# Mutations at the interface of a nanobody with a DUF3768 protein

The starting design is a 121-residue nanobody (VHH) that rests its three CDR loops against a DUF3768 domain-containing protein from Cyanophyceae. All structures and effects described here come from computational prediction, not measurement.

Target sequence: MTNQTEKNSTAQICALNDKFRQTFDAKLGKVVITQVVGCLNTNQLQKLLQAVKQFSDFNENNDPWKEHDMGKIELFDEKFFFKIDYFDRQKYQQGIGSEEPYNVDKTFRVMTIMLASEY

Starting design: EVQLVESGGGLVQPGGSLRLSCAASGFDVSKYTMGWFRQAPGQEREFVAAIRVFFDKTDYSDSAEGRFTISRDNAKNTVYLQMNSLKPEDTGVYFCAREKRHSPFFDFDVWGQGTQVTVSS

Predicted structure:
């Protein structure tokens, strides 16, 4: 009962995270790169963003909640993370997290792409 | 029922070591960021160390860095704080805590009762 409800909301969160990561849909949230990632040349950045969109290597080490909210990408002899955080849409500028990550009307996503060393 | 129970505190001389334990029940410690905090009398509770759910990345306060090590034993569902080179300034009640799921900041929602550490010459 409680476990099935939690499993259903996990699946909803995962689907929204996949859609946001794969499309960068501005209605779901925004994508942020760190200053260090911003120093990549245009070709490298495009390859990194494409690798984020196509990422599928989720496992128990990087995805313990099965929400697809974080992953590790190895490119250019570097390690990068993407991480999706969930903010309350109305209180986003106050830094308040969302209690309902499955609810697109109340949740604003921020996906940060960073070097693994920056995490 | 979700609970955290700390143990391993005590009286120790400066330069000594203690290992604190935090036994968890009602949830899996491997699926949460876990932290240690401390509070001296009359002071605010302060961060000591955390072990993150992702890749077991560890974070330490400036005062703990180099002397303390946080770890977890998933088989025992227990989090540890190894404290070496203890100083009188480390005296206080040490609390284990669990970070709230889906919080974008360090926001801990489950706390233990605490265990007293006294470092006295």
């Amino acid at each position: 009962m409680t476990n099935q409800t939690e499993k259903n909301s996990t699946a909803q969160i995962c689907a929204l995270n996949d859609k946001f990561r794969q499309t960068f849909d501005a209605k779901l949230g925004k994508v942020v790169i760190t200053q260090v990632v911003g120093c990549l040349n245009t070709n490298q950045l495009q390859k990194l963003l494409q690798a984020v969109k196509q990422f599928s290597d989720f496992n128990e080490n990087n995805d313990p909640w099965k929400e697809h909210d974080m992953g590790k990408i190895e490119l250019f002899d570097e390690k990068f993370f993407f991480k999706i955080d969930y903010f309350d849409r109305q209180k986003y500028q106050q830094g308040i997290g969302s209690e309902e990550p499955y609810n697109v009307d109340k949740t604003f996503r921020v996906m940060t792409i960073m070097l693994a060393s920056e995490y | 029922e979700v609970q955290l129970v700390e143990s391993g505190g005590g009286l120790v001389q400066p330069g000594g070591s203690l290992r604190l334990s935090c036994a968890a029940s009602g949830f899996d410690v491997s699926k949460y960021t876990m932290g240690w905090f401390r509070q001296a009398p009359g002071q605010e509770r302060e961060f000591v160390a955390a072990i993150r759910v992702f890749f077991d990345k560890t974070d330490y306060s400036d005062s703990a860095e180099g002397r303390f090590t946080i770890s977890r034993d998933n088989a025992k569902n227990t989090v540890y704080l190894q404290m070496n080179s203890l100083k009188p300034e480390d005296t206080g009640v040490y609390f284990c805590a669990r970070e709230k799921r889906h919080s974008p900041f360090f926001d801990f929602d489950v706390w233990g009762q605490g265990t007293q550490v006294t470092v006295s010459s």

Residues are numbered sequentially along each chain, not by an antibody scheme. In CDR1, K31 and Y32 lie against target W65. In CDR2, F54 and F55 cover a patch around target N62 and M70, while R52, F54 and K57 meet target Y119. CDR3 pairs K100 with target E99, directs R101 and H102 at target E67, and sets P104 and F105 against target F87. Each step mutates the template, meaning the best design so far, and is compared with it.

## 1. H102K

The predicted effect of H102K is reduced binding. In the template, this CDR3 histidine hydrogen-bonds to target E67 and fits against target Y86 and P101. The variant cannot be placed reliably on the target. Lysine could in principle pair with E67, so the loss suggests that the compact ring offers something a flexible cation does not.

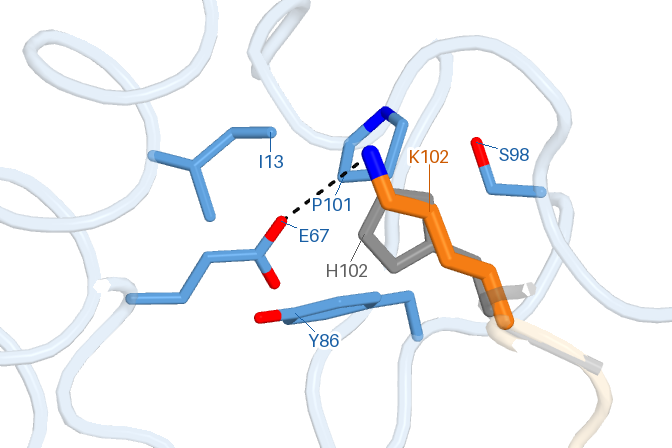
H102K, with the old side chain in gray, the new one in orange, and target residues including E67, Y86 and P101 in blue. Throughout, dashed lines are the polar contacts of just the one model drawn; only those that persist from model to model count as bonds in the text.

## 2. R101L

In the R101L variant, the modelled interaction with the target is greatly weakened. Binder R101, in CDR3, lies against target W65 and forms a salt bridge with target E67. The leucine's contacts are uncertain, but it is shorter and uncharged, and its hydrophobic surface apparently cannot make up for the missing ion pair.

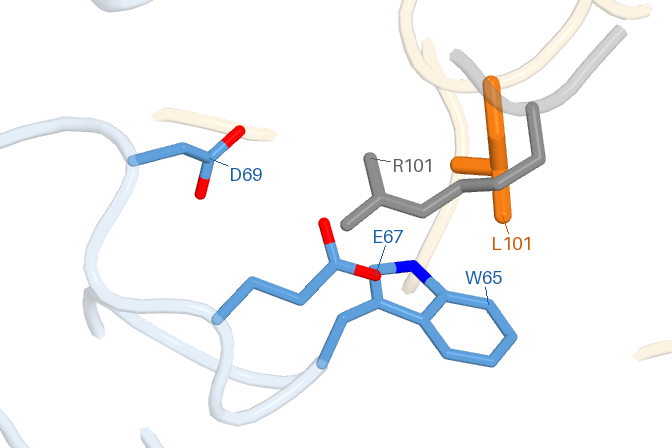
R101L beside target W65, E67 and D69.

## 3. K31T

With K31T, binding is expected to be severely compromised. Binder K31, in CDR1, rests on target W65 and hydrogen-bonds to it through the backbone. No dependable arrangement emerges for the variant. Threonine keeps the same backbone groups, so the cause may be poorer side-chain packing or a shift in the loop.

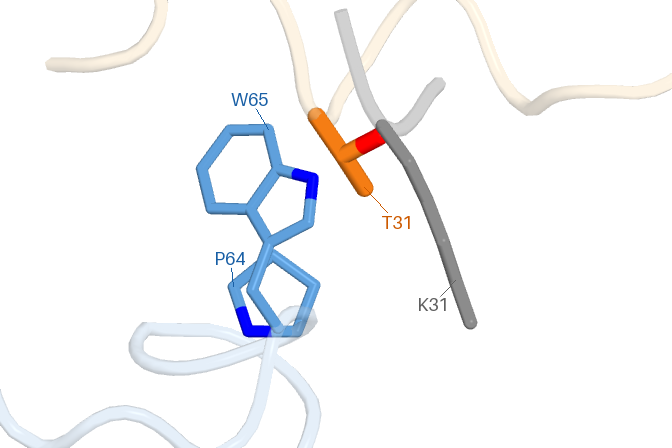
K31T beside target P64 and W65.

## 4. R101A

In the R101A variant, the binder's predicted hold on the target is much weaker. Alanine removes both the charged group that pairs with target E67 and most of the chain that covers target W65. Although the resulting complex is uncertain, a loss with so small a residue suggests that crowding does not explain the leucine result.

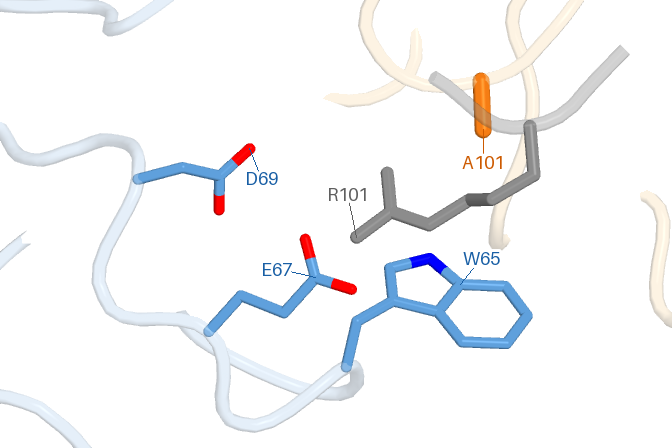
R101A with target W65, E67 and D69.

## 5. K31Y

K31Y is predicted to make the binder far less effective than the template at binding. An aromatic ring could in principle stack on target W65, where the lysine lies, but no trustworthy binding geometry is found. The rigid, bulky tyrosine may be unable to follow the lysine's path along the indole.

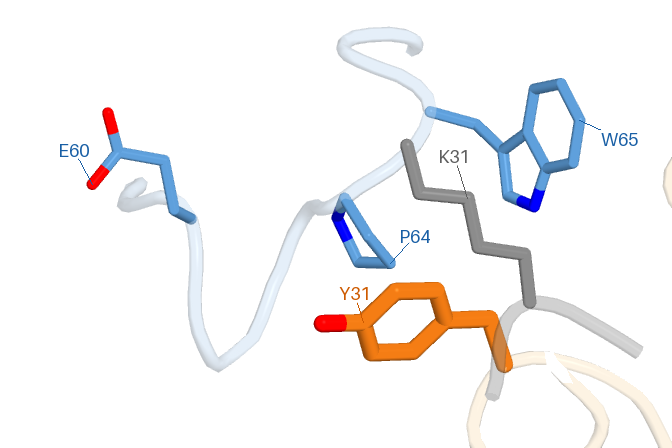
K31Y near target E60, P64 and W65.

## 6. F55W

F55W makes little difference to computed binding. The larger CDR2 ring retains the phenylalanine's contacts with target N62, M70 and F81 and reaches target K72, while neighboring binder F54 loses contact with target K83. The site seems to have room for either aromatic, with gain and loss perhaps cancelling. The template keeps F55.

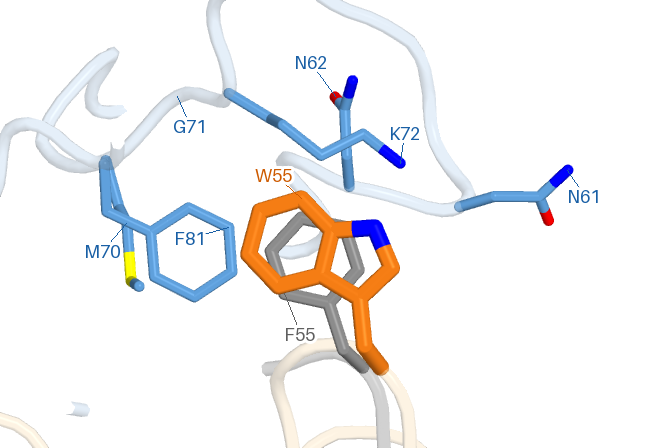
F55W among target N62, M70, K72 and F81.

## 7. K31I

For K31I, the prediction is a large reduction in binding. Isoleucine offers a hydrophobic partner for target W65, yet the variant has no well-defined placement. Like threonine, it branches close to the backbone, which might disturb the hydrogen bond to W65, although branching alone would not explain the tyrosine result.

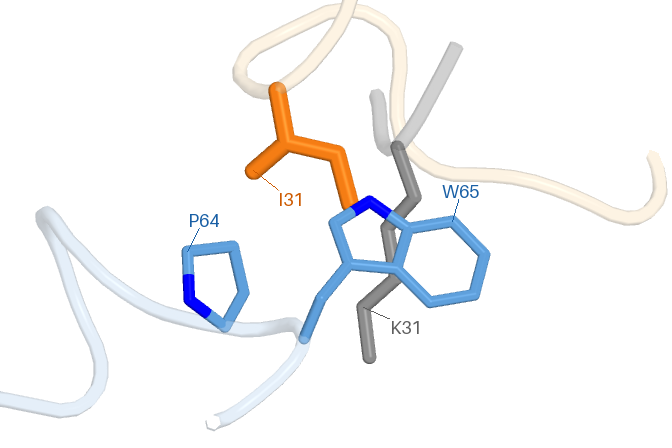
K31I with target P64 and W65.

## 8. H102M

In the H102M variant, the predicted interaction is sharply weakened. Methionine might pack near target Y86 and P101, but it cannot donate the histidine's hydrogen bond to target E67, and its actual contacts are unresolved. Together with H102K, this suggests that the site favors a ring and a hydrogen-bond donor in one side chain.

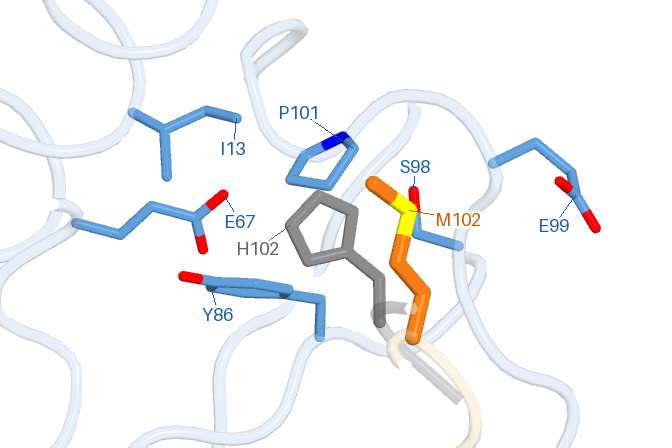
H102M among target E67, Y86, E99 and P101.

## 9. R52V

R52V is expected to compromise binding. In the template, this CDR2 arginine leans on Y119, the target's C-terminal residue. The variant's position on the target is uncertain, but a plausible reading is that the short, branched valine cannot reach far enough to cover the tyrosine.

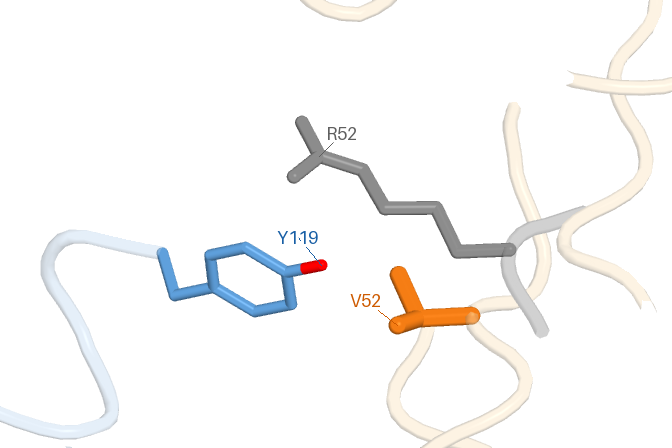
R52V beside target Y119.

## 10. R101N

In the R101N variant, the binder's modelled hold is far weaker, and no reliable complex emerges. Asparagine is polar, but has neither the charge for a salt bridge with target E67 nor arginine's length alongside target W65. With leucine and alanine also strongly disfavored, the position appears to depend on reach, positive charge or both.

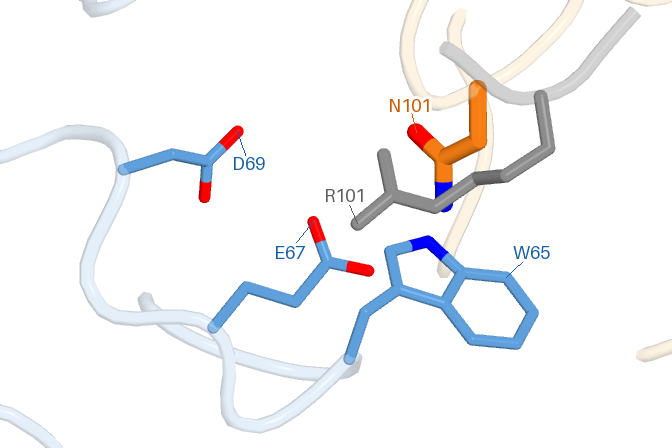
R101N near target W65, E67 and D69.

## 11. K31M

K31M is predicted to leave the binder much less able to bind than the template. Methionine resembles lysine in its long, unbranched shape, yet gives no clear arrangement against target W65. Every replacement at this position removes a positive charge, which may therefore matter. The template shows no salt bridge for binder K31, however, so the contacts do not fully explain its sensitivity.

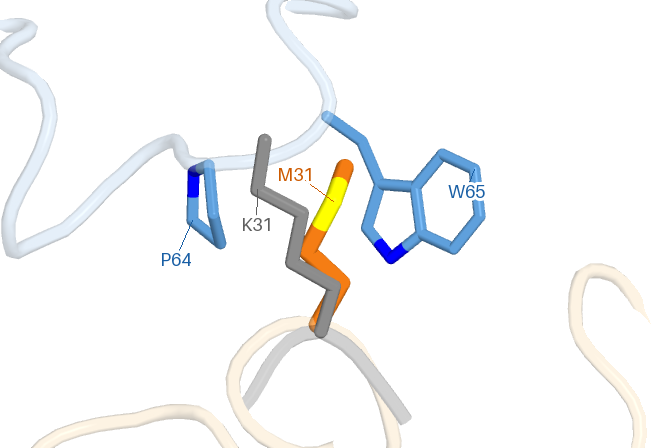
K31M near target P64 and W65.

## 12. F54M

F54M hurts predicted binding. Binder F54, in CDR2, spans target N62, P64, M70, K83 and Y119. Methionine preserves hydrophobic character but is more flexible, and may define this part of the interface less well. The variant's geometry is too uncertain to confirm this, and the starting design remains the template.

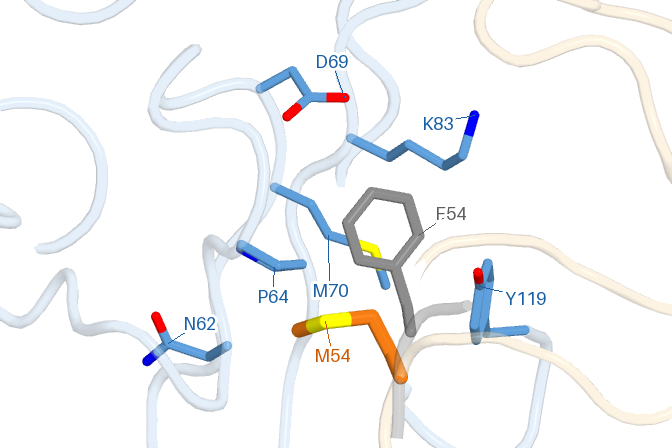
F54M among target N62, P64, M70, K83 and Y119.

## 13. R52M

The prediction for R52M is essentially unchanged binding. Methionine lies against target Y119 as arginine does, although binder F54 loses its contact with target P64. Set beside the valine result, this suggests that a long side chain matters more here than a positive charge. The template retains R52.

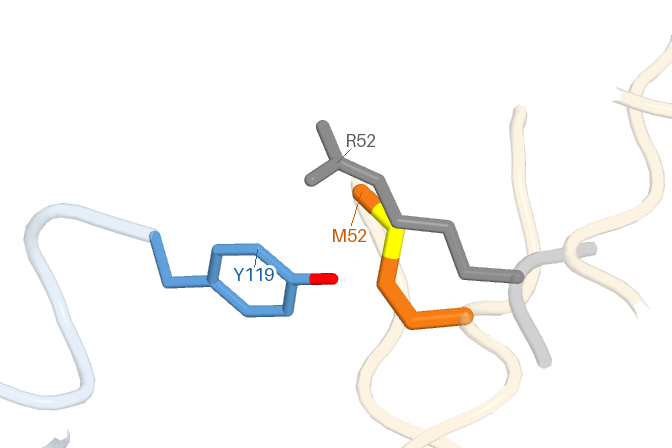
R52M with target Y119.

## 14. F105H

In the F105H variant, the modelled interaction is strengthened. The CDR3 phenylalanine rests on target F87 and G95, whereas histidine gives up F87 and hydrogen-bonds to the backbone of G95. In CDR2, binder V53 gains contact with target P64, and binder F55 with target K72. A smaller, polar ring may suit the backbone of this target loop, though the local change cannot be separated from the distant adjustments. F105H is carried into the template.

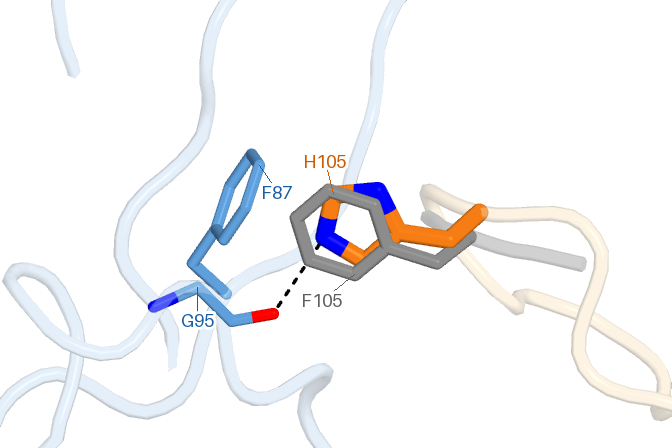
F105H beside target F87 and G95.

## 15. F54P

Adding F54P is expected to improve binding. Proline keeps the contacts with target N62 and M70 but gives up P64, K83 and Y119. Binder V53 also leaves target P64, and binder F55 loses packing and a backbone-to-backbone hydrogen bond with target N61.

These losses do not explain the improvement. One possibility is that proline restricts CDR2 to a favorable shape, which would also fit the poorer result with flexible methionine. The template becomes F54P/F105H.

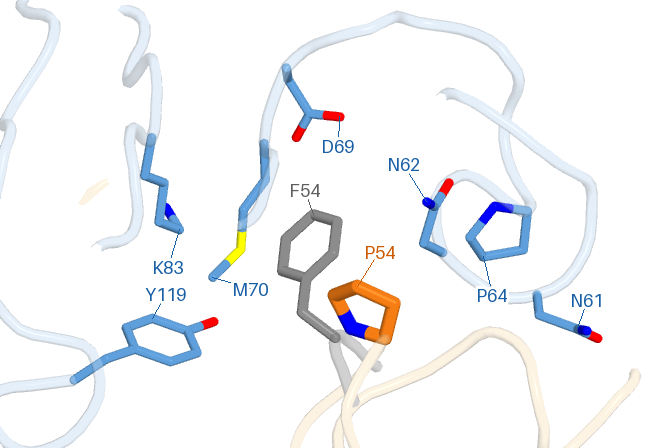
F54P among target N61, N62, P64, M70, K83 and Y119.

## 16. V53W

In the V53W variant, the binder's predicted hold is much weaker. The CDR2 valine only grazes target Y119, while tryptophan presses on target P64 and M70. Binder P54 and F55 both lose target N62 and pick up Y119, with F55 also reaching target A116. In CDR1, K31 loses its backbone hydrogen bond to target W65. The bulky indole appears to gain its contacts by displacing more useful ones, and V53 stays.

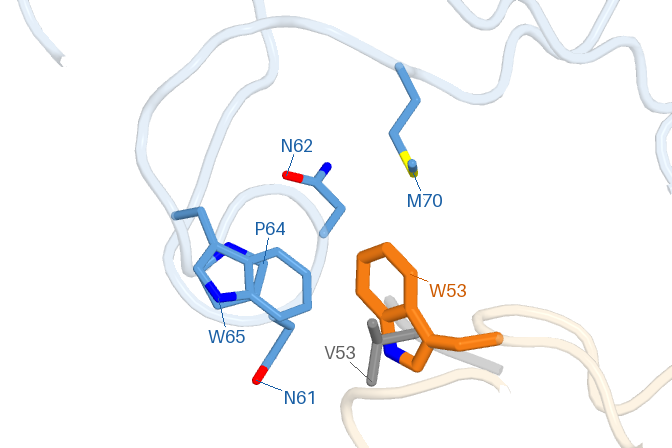
V53W near target N62, P64, W65 and M70.

## 17. P104T

P104T is predicted to make the binder less effective than the template at binding. The CDR3 proline fits against target D85, F87 and G97. Threonine keeps only F87 and hydrogen-bonds to the backbone of target G95, while binder H105 loses both its hydrogen bond and its packing there. A new salt bridge between binder R101 and target D69 apparently does not compensate. Proline, which is retained, probably helps to position its neighbor as well as filling its own site.

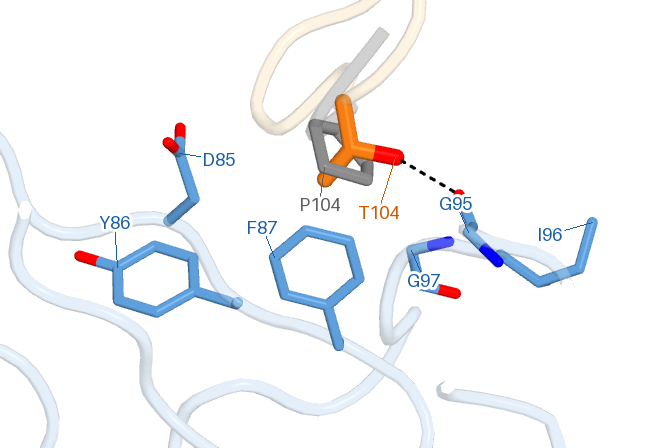
P104T among target D85, F87, G95 and G97.

## 18. K57L

K57L helps computed binding. The CDR2 lysine lies against target Y119 and hydrogen-bonds to its backbone. Leucine forgoes that bond, stays against Y119 and adds contact with target F81. Hydrophobic packing against these aromatic residues seems to be worth more than the polar interaction. The template becomes F54P/K57L/F105H.

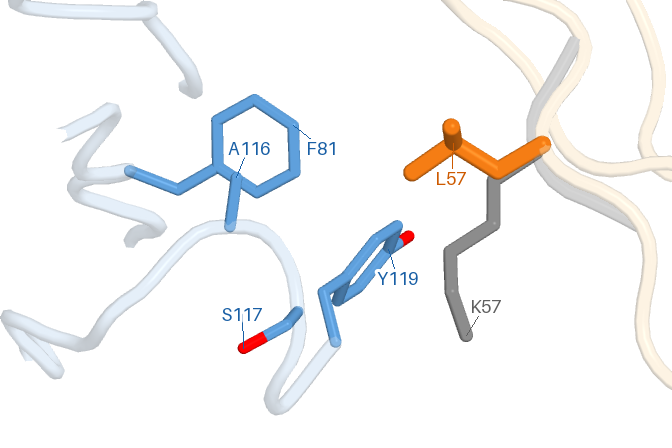
K57L with target F81, A116, S117 and Y119.

## 19. H105L

For H105L, the prediction is little or no change in binding. Leucine stays against target G95 without the histidine's hydrogen bond, and binder P104 gains contact with target I96. The bond thus appears dispensable, perhaps because packing replaces it. Histidine's advantage over phenylalanine may owe something to its smaller size, which leucine shares. The template keeps H105.

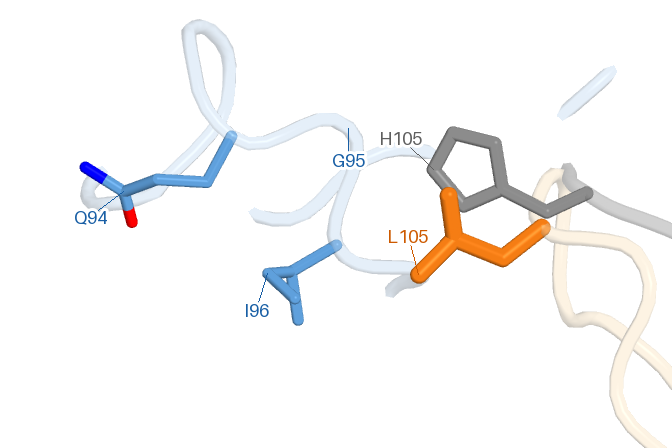
H105L beside target Q94, G95 and I96.

## Final design and the target's preferences

The best design overall is F54P/K57L/F105H. It is predicted to bind far better than the starting design, and its interface is modelled with confidence.

Final sequence: EVQLVESGGGLVQPGGSLRLSCAASGFDVSKYTMGWFRQAPGQEREFVAAIRVPFDLTDYSDSAEGRFTISRDNAKNTVYLQMNSLKPEDTGVYFCAREKRHSPHFDFDVWGQGTQVTVSS

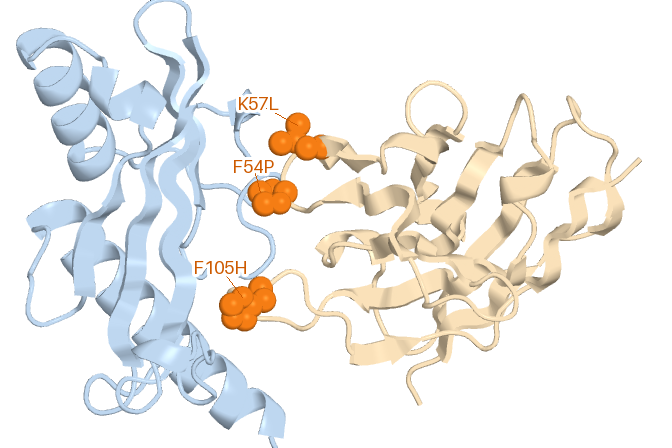
The final complex, with the target in pale blue, the binder in pale orange and the side chains changed by F54P/K57L/F105H as orange spheres.

The predictions favor keeping the binder residues that engage target W65 and E67: lysine at 31, arginine at 101 and histidine at 102. Every replacement tried at these positions lowers predicted binding, usually by a large margin. Binder Y32 on target W65 and binder K100 opposite target E99 also persist, though their importance is untested.

In CDR2, the predictions favor a long side chain at 52 against target Y119, proline at 54 against target N62 and M70, and leucine at 57 against target F81 and Y119. Either phenylalanine or tryptophan serves at 55. In CDR3, they favor proline at 104 against target F87 and a medium-sized residue, histidine or leucine, at 105 beside target G95.

They disfavor valine at binder position 52, tryptophan's bulk at 53, flexible methionine at 54 and threonine at 104. More broadly, they argue against adding contacts at the expense of the existing fit around target N62, W65 and G95.